Side-chain chemistry of a minibinder against a nitroreductase family protein

A surface that mixes hydrophobic patches with charged groups poses a double problem: a binder must cover the nonpolar atoms while offering partners to the polar ones it takes away from water. The site considered here, on a nitroreductase family protein from Actinomycetes, is of this kind, with leucines and prolines lying among arginines and acidic residues.

Target sequence: MDHPTDASRPHAPAAQARAVALEAAVDRAVRAPSVHNTQPWTFVLGPDRVEVRADRTRQLTVIDPLGRELVQSVGAALFNLRVALAARGWAVAVNRFPRPDDPDLLAVVRAVAGAPDVSLAGYDQTIPRRRTNRRPLTGDPVPDELLRELAALAAAEGTVLVPVLRQDHRHLVARLTQQADELQNADRAYRAEIRHWTTRPAEEGDGVPASAVPRMEGRFPVDMPQRDFDTRGEGRLPEDPGDSAERTLALLATRTDSPLDWLRCGEALQHVLLELTRRGWVASPVTQAIEVPLTRTQLRAALTWDAHPQVLLRIGHADDLAAAPRRSRADVVRNSTRLPEPRRTRAVPTPTSWPPGRRDPRPAPRPVSDGRGGTTWL

Starting minibinder, 65 residues: MFLLFPDDFTFDENGELSDDSKKVFQEIYDFLKDIYERYAGNGSLTPDEIYEIIEYLILLKRMIQ

In silico complex, binder last:
């Protein structure tokens, strides 16, 4: 008696179905937000998994010398992978920082048989619609009920969402953002790095095109500056008036400040952004006060108690947001069936490695100065 | 655990950090560098504290140049 045909079974051939799902999931992953649209990720497709890797050549070494924002950006892409695989009927296993001797391997994502996460699967069609807002926000504050729901979503990803509700706290955030902006504008290296990523040729598919960022002359009629992108580094504001309306401000924070916390916060961020998008809200990141350690310390003391500020968001409404460009798939995706396993013949000091997680209590590496005013840490 | 940083700092007519503010940043840099050198290697600081000090040292060094 020969076998019955598999064509009548509910399961397709698992290896081919898994490979198709992983290919589609990477197409969702590349839609994730990243700081200055740097897209600092590489995906290595294997037959049953995706390696999610940091691309350190795209690190903002002046703005983000520890790679905190880079790892958060990759975390957002990691969340999109989880969504896409769930939407295609797979359970998902994620090993974060699985190899201490390969710190640029931030996660391995496996598509496994089992019950898919239905709630995550529901975001798959939202991923293409998500936009980062760089225009003035309008509309009423986010309802308290929605804030509680967003906090629950962030908590599921190991991250605390802290609404900034008191007026004195809102004024402090505005002042610290202005101070961070002044320090950044006083630093030629900061200005050069911002200029690089706001003047990218269109064919590169990265950065923020000048046409996507309105500029506003000279005034701060709002409780907080909206300048995220200034192609000249001159501190100009968007040209649109009317940023004086009160905006919902929310802070994502973590109990500790490790690379794992940064990655998980990136997953939390994307989860929050997708829920907002699904409900017709948009967000503007407020990054400057967190990027500058002087102002980040004051945010921590005033707003998060002992938790570490990771991402600050303004939430509201805006219409007709432009899609950000993306790099080609060939630039960010590789196949692992042909890749040699990475080999480290000796311990090679890598001045650009992330700080390790928990370690032997032996001395941490010292900072290494270079001629560009940058520093690498081990 | 960290020194109070000035609430205000000043800039010269070119938009660069003023010499007075650079002197303050230099003093803070020297203090944090000493803390790092004495305590980062003997377990007296948590990883989070070490990362924070390193981030300050990078910023301060750049601003005083």

All structures and effects on binding described here come from computational prediction, and none from experiment. Each step mutates the working design, meaning the best-ranked variant so far.

Step 1. G41K+Y51R changes a binder loop glycine with no steady target contact and a helix 2 tyrosine that rests against target L66. The predicted effect is strongly negative, and the starting sequence remains the working design. The variant cannot be placed reliably on the target, so there are no new contacts to interpret, and the loss cannot be assigned to either mutation.

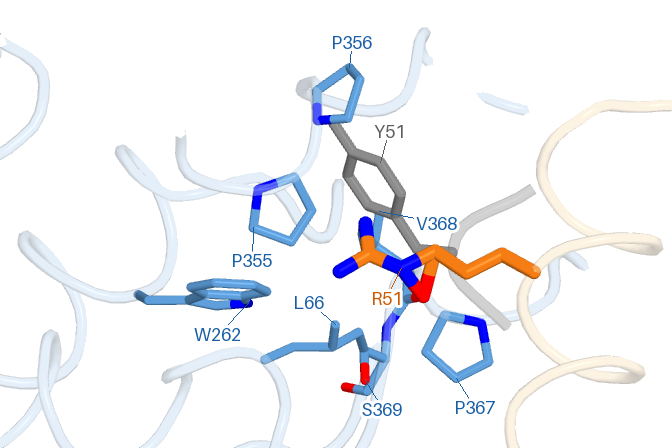
Y51R near target L66, W262 and P367, with the old side chain in gray, the new one in orange and target residues in blue. Only one of the repeated predictions is pictured each time, with dashes for its possible hydrogen bonds; the text counts only contacts that most of the models share.

Step 2. In E16D+R62N, the loop glutamate being replaced only grazes target A186 and R188, while the helix 2 arginine touches target V62 and forms a salt bridge with D187. The pair has a large negative predicted effect and is dropped. No dependable binding geometry emerges. Asparagine is short and neutral, so loss of the salt bridge is a plausible cause, although the two mutations are not separated.

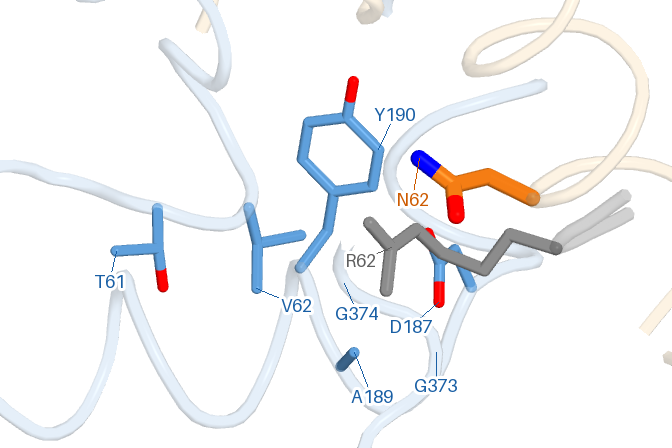
R62N, with the variant laid onto the earlier design's pose, near target V62, D187 and A189.

Step 3. E55Y replaces a helix 2 glutamate that lies against target L66 and P293 and pairs with the charge of R68. The predicted effect is negative by a wide margin, so E55 stays. The modelled complex is too uncertain to read, but tyrosine cannot supply the negative charge, and its ring may fit poorly here.

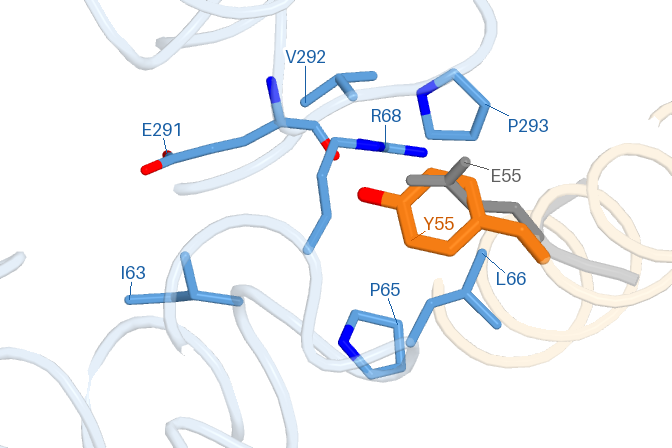
E55Y, superimposed on the earlier design's pose, among target L66, R68 and P293.

Step 4. D7V alters a loop aspartate whose backbone forms a hydrogen bond with target Q179. The predicted effect is positive, and V7 enters the working design. Valine contacts target L294 in a shifted pose. Binder F2 gains contact with target R300, while binder D48 leaves target H308, and binder I54 and I58 leave target W377. A small nonpolar side chain probably suits the neighbouring leucine better than a carboxylate does.

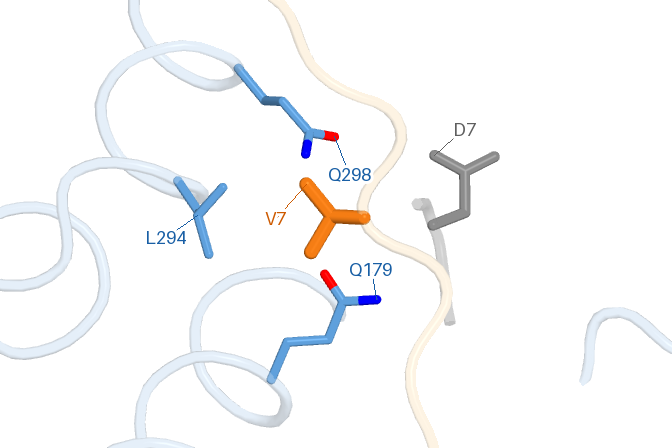
D7V with target Q179, L294 and Q298.

Step 5. E55Y is now made in the design carrying V7, where the glutamate still touches target L66 and P293 and bridges to R68. Again the predicted effect is strongly negative, and the glutamate is retained. No reliable pose results. The same outcome in two backgrounds supports the inference that this position needs its charge partnership.

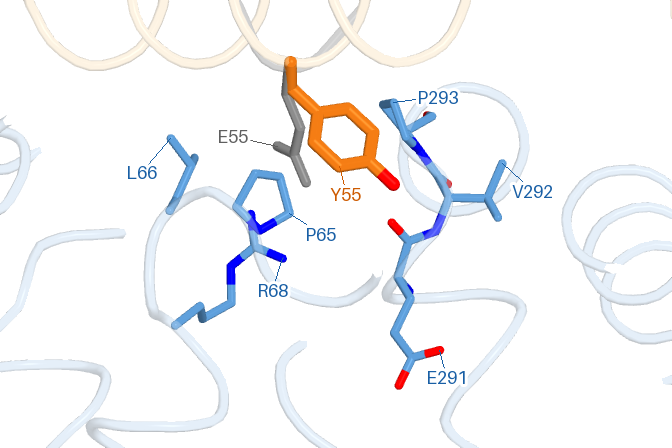
E55Y, placed on the earlier design's pose, beside target P65, L66, R68 and P293.

Step 6. F2Y adds a hydroxyl to a ring near the binder's N-terminus that lies against target R300, A301 and W305. This mutation has a positive predicted effect and is carried forward. Tyrosine keeps those contacts and adds a hydrogen bond to the backbone of W305, the likely source of the gain. The pose also adjusts: binder L4 reaches target Q298 and binder Y51 reaches target P259, while binder L59 and R62 lose target L294 and V62, respectively.

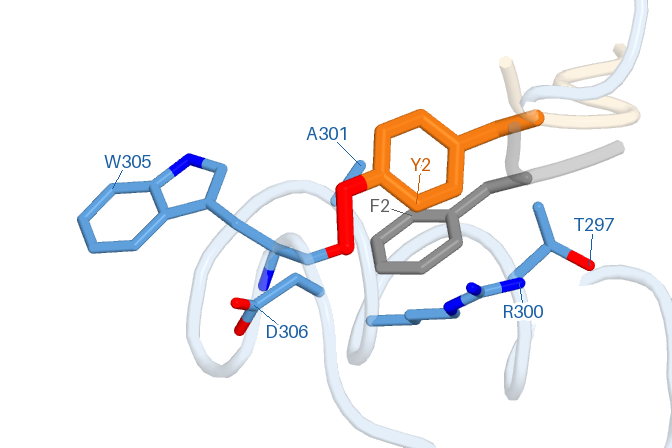
F2Y, with the old binder laid onto the new pose, near target R300, A301 and W305.

Step 7. M63L exchanges a helix 2 methionine that spans target L183, A186 and D187. Here the predicted effect is negative, and methionine stays. Leucine retains only D187, and as the binder shifts, its F11 loses target L183 and its Y51 loses target P259. Both side chains are hydrophobic, so the difference probably lies in methionine's longer, more flexible reach.

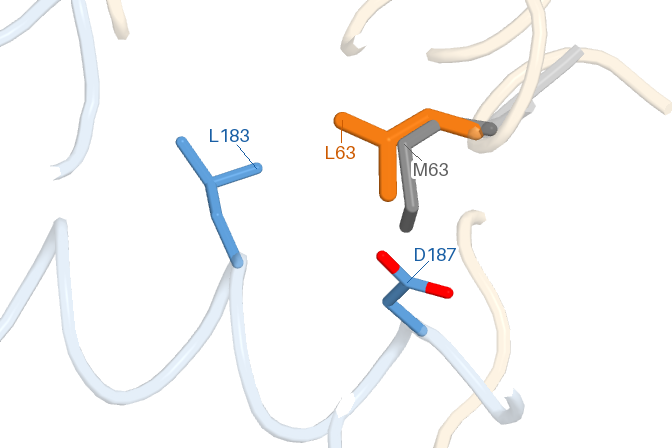
M63L, with the old binder superimposed on the new pose, beside target L183 and D187.

Step 8. T46S+Y56A changes a loop threonine that merely brushes target R358, together with a helix 2 tyrosine that covers target P293 and L294 and hydrogen-bonds to T297 and the P293 backbone. A large negative predicted effect rules the pair out. S46 has no steady contact, and A56 touches only P293. The pose moves, separating binder Y2 from its packing against target W305 and binder M63 from target L183. Removing the tyrosine's ring and hydroxyl is the likelier cause, though it is not tested alone.

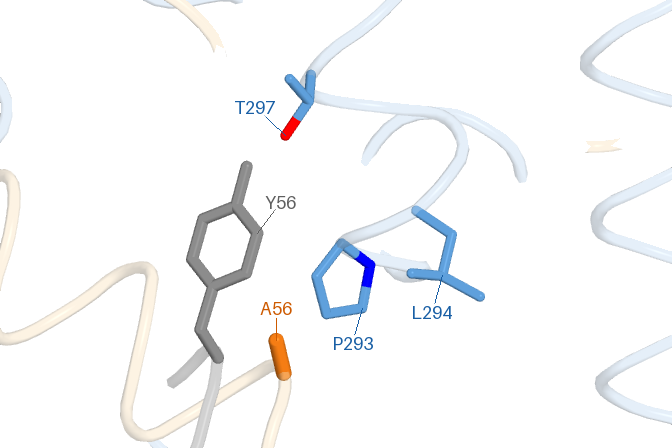
Y56A with target P293, L294 and T297.

Step 9. V7K replaces the loop valine, which by now nestles against target Q179, L294 and Q298 and has a backbone hydrogen bond to Q179. The predicted effect is negative, so the working design keeps valine. The binder adopts a different pose, in which lysine hardly reaches Q179. Both aspartate and lysine rank below valine, suggesting that a compact nonpolar group suits this position better than a charge of either sign.

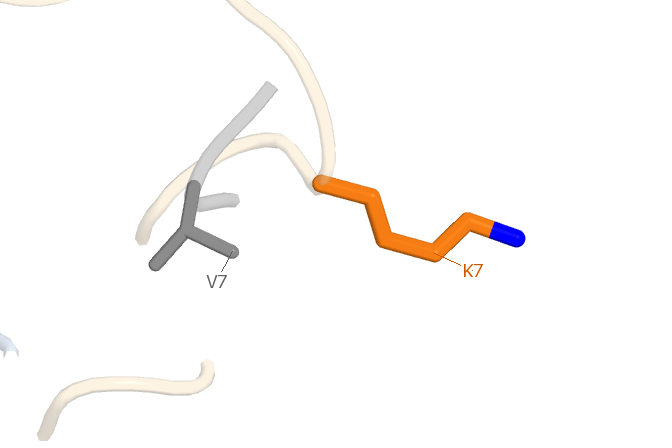
V7K, with the old binder laid onto the new pose and no target residue near enough to draw.

Step 10. Y51R, on its own, replaces a helix 2 tyrosine that now contacts target L66, P259, W262 and W354 and hydrogen-bonds to the W354 backbone. The predicted effect is positive, and R51 joins the working design. In a shifted pose, arginine stays against both tryptophans and forms a hydrogen bond to the backbone of target D257. Its long chain and polar tip plausibly serve both roles. The loss in step 1 may therefore reflect G41K or the earlier background.

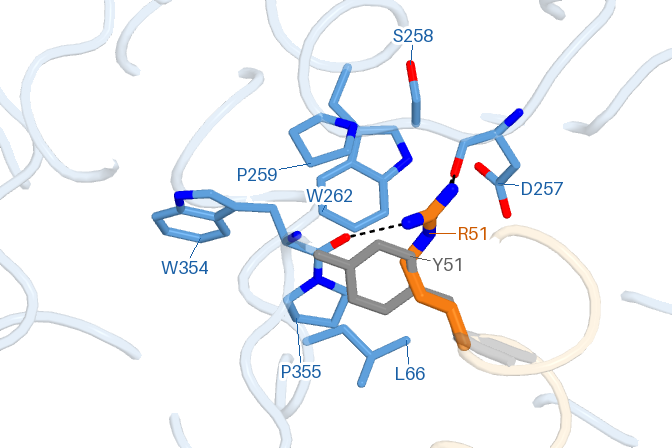
Y51R among target D257, S258, W262 and W354.

Step 11. D48F+E52L makes two acidic positions on helix 2 hydrophobic. Binder D48 touches target T256 and D257, with a hydrogen bond to the latter's backbone, and binder E52 hydrogen-bonds to target T297. Their joint predicted effect is strongly negative, and neither is kept. F48 meets target D257 and H308, and L52 meets T297, without the hydrogen bonds. The pose shifts, bringing binder Y56 against T297 but breaking the salt bridge from binder E55 to target R68. The new packing apparently cannot repay the lost polar interactions, though each mutation's share is unknown.

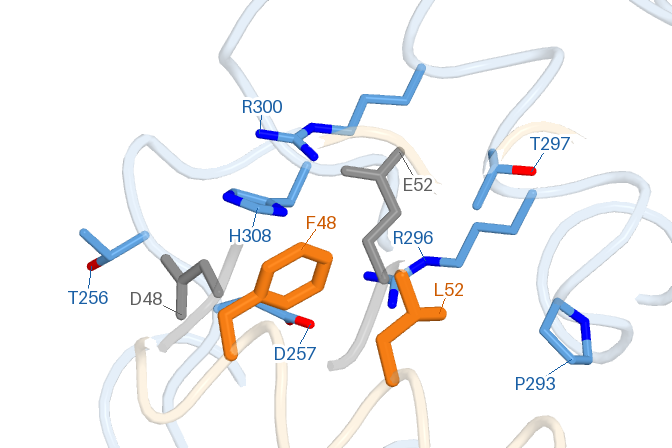
D48F+E52L with target T256, D257, T297, R300 and H308.

Step 12. F11L+L59F changes a loop phenylalanine lying on target E182, L183 and A186 and a helix 2 leucine touching target P293. For this pair the predicted effect is positive, and both are carried forward. L11 only skims E182 and A186, whereas F59 spans target L183, V292 and P293. With the accompanying shift, binder F9 gains target E182, binder R62 regains target V62, and binder M63 leaves target A186 and D187. Broader hydrophobic coverage by F59 may explain the gain, but neither mutation is isolated.

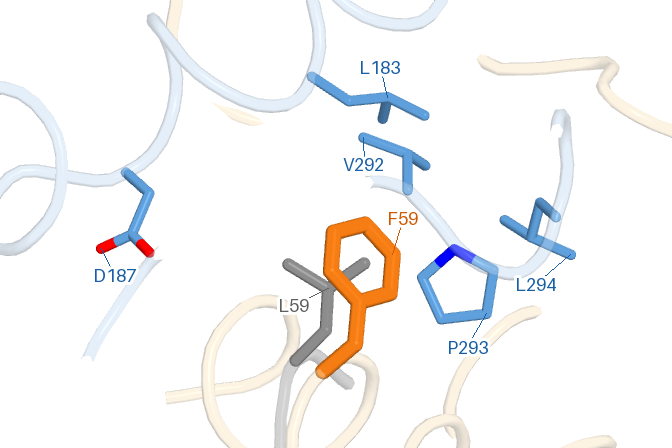
L59F with target L183, V292 and P293.

Step 13. L3I swaps a loop leucine, in marginal contact with target T297, for its isomer. The predicted effect is roughly neutral, and L3 remains. The pose shifts, the backbone of I3 hydrogen-bonds to T297, and binder F5 loses target L294. The gain and the loss may simply cancel.

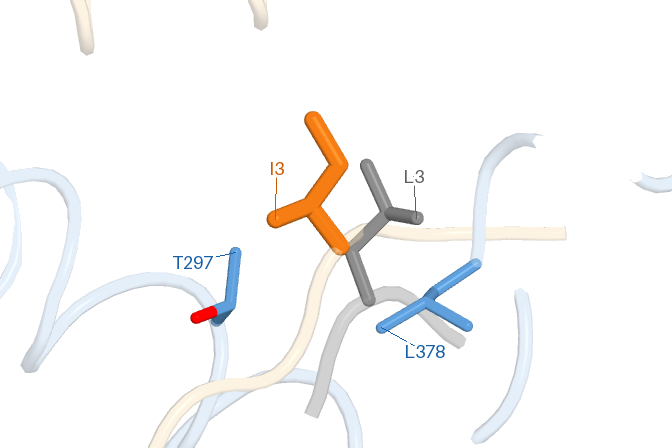
L3I with target T297 and L378.

Step 14. F9Q puts an amide in place of a loop ring that lies across target Q179, E182 and L183. The predicted effect is large and negative, so phenylalanine stays. Glutamine finds no steady partner, and the binder shifts. Its R51 gains target L66, but its Y2 loses target R300 and the hydrogen bond to W305, and its L4 loses target T297. The ring probably helps hold the whole N-terminal loop in place.

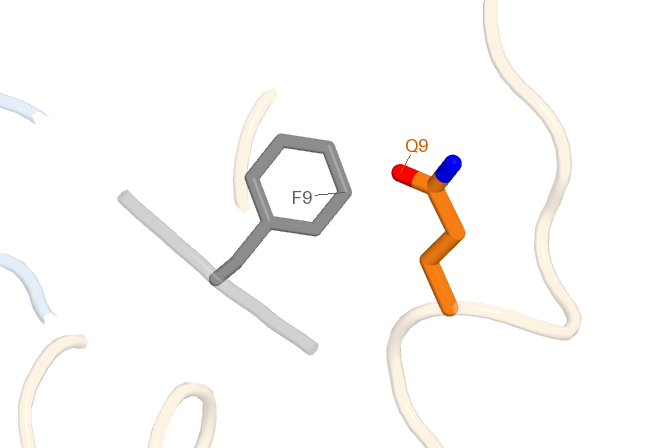
F9Q, with the old binder laid onto the new pose and no target residue close enough to show.

The best design overall carries F2Y+D7V+F11L+Y51R+L59F. It ranks far above the start in predicted binding, and its interface is modelled with confidence.

Final sequence: MYLLFPVDFTLDENGELSDDSKKVFQEIYDFLKDIYERYAGNGSLTPDEIREIIEYLIFLKRMIQ

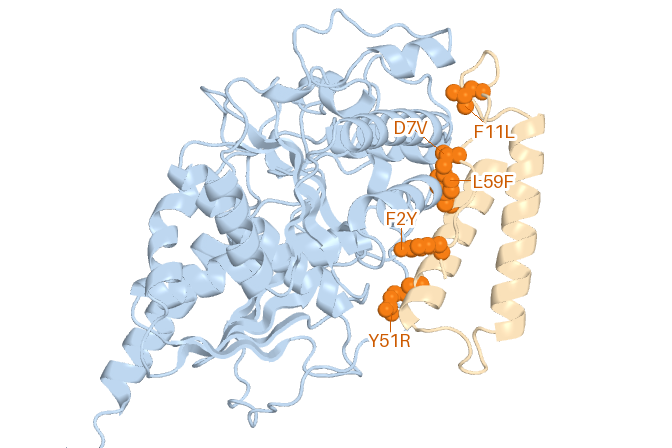
The whole final complex, with the target in pale blue, the binder in pale orange and side chains that differ from the start as orange spheres.

The predictions favor a binder that covers target L183, P293 and L294 with nonpolar side chains. The binder's N-terminal loop contributes F5, a compact V7 and an aromatic F9, and helix 1 adds F25. Helix 2 supplies a flexible M63, F59 (favored together with L11) and Y56, which both packs and hydrogen-bonds.

Around this patch, they favor matched polar groups. Binder E55 pairs with target R68, binder E52 with target R300, and binder R62 with target D187. Binder D48 and R51 hydrogen-bond to the target backbone at D257, and binder Y2 does so at W305. The evidence for binder positions 48, 52, 56, 59 and 62 comes only from paired mutations and is less direct. The changes to avoid, by these predictions, are a charge at position 7, a polar replacement for the ring at 9, a shorter branched side chain at 63, and trading the salt bridges and hydrogen bonds of helix 2 for hydrophobic bulk.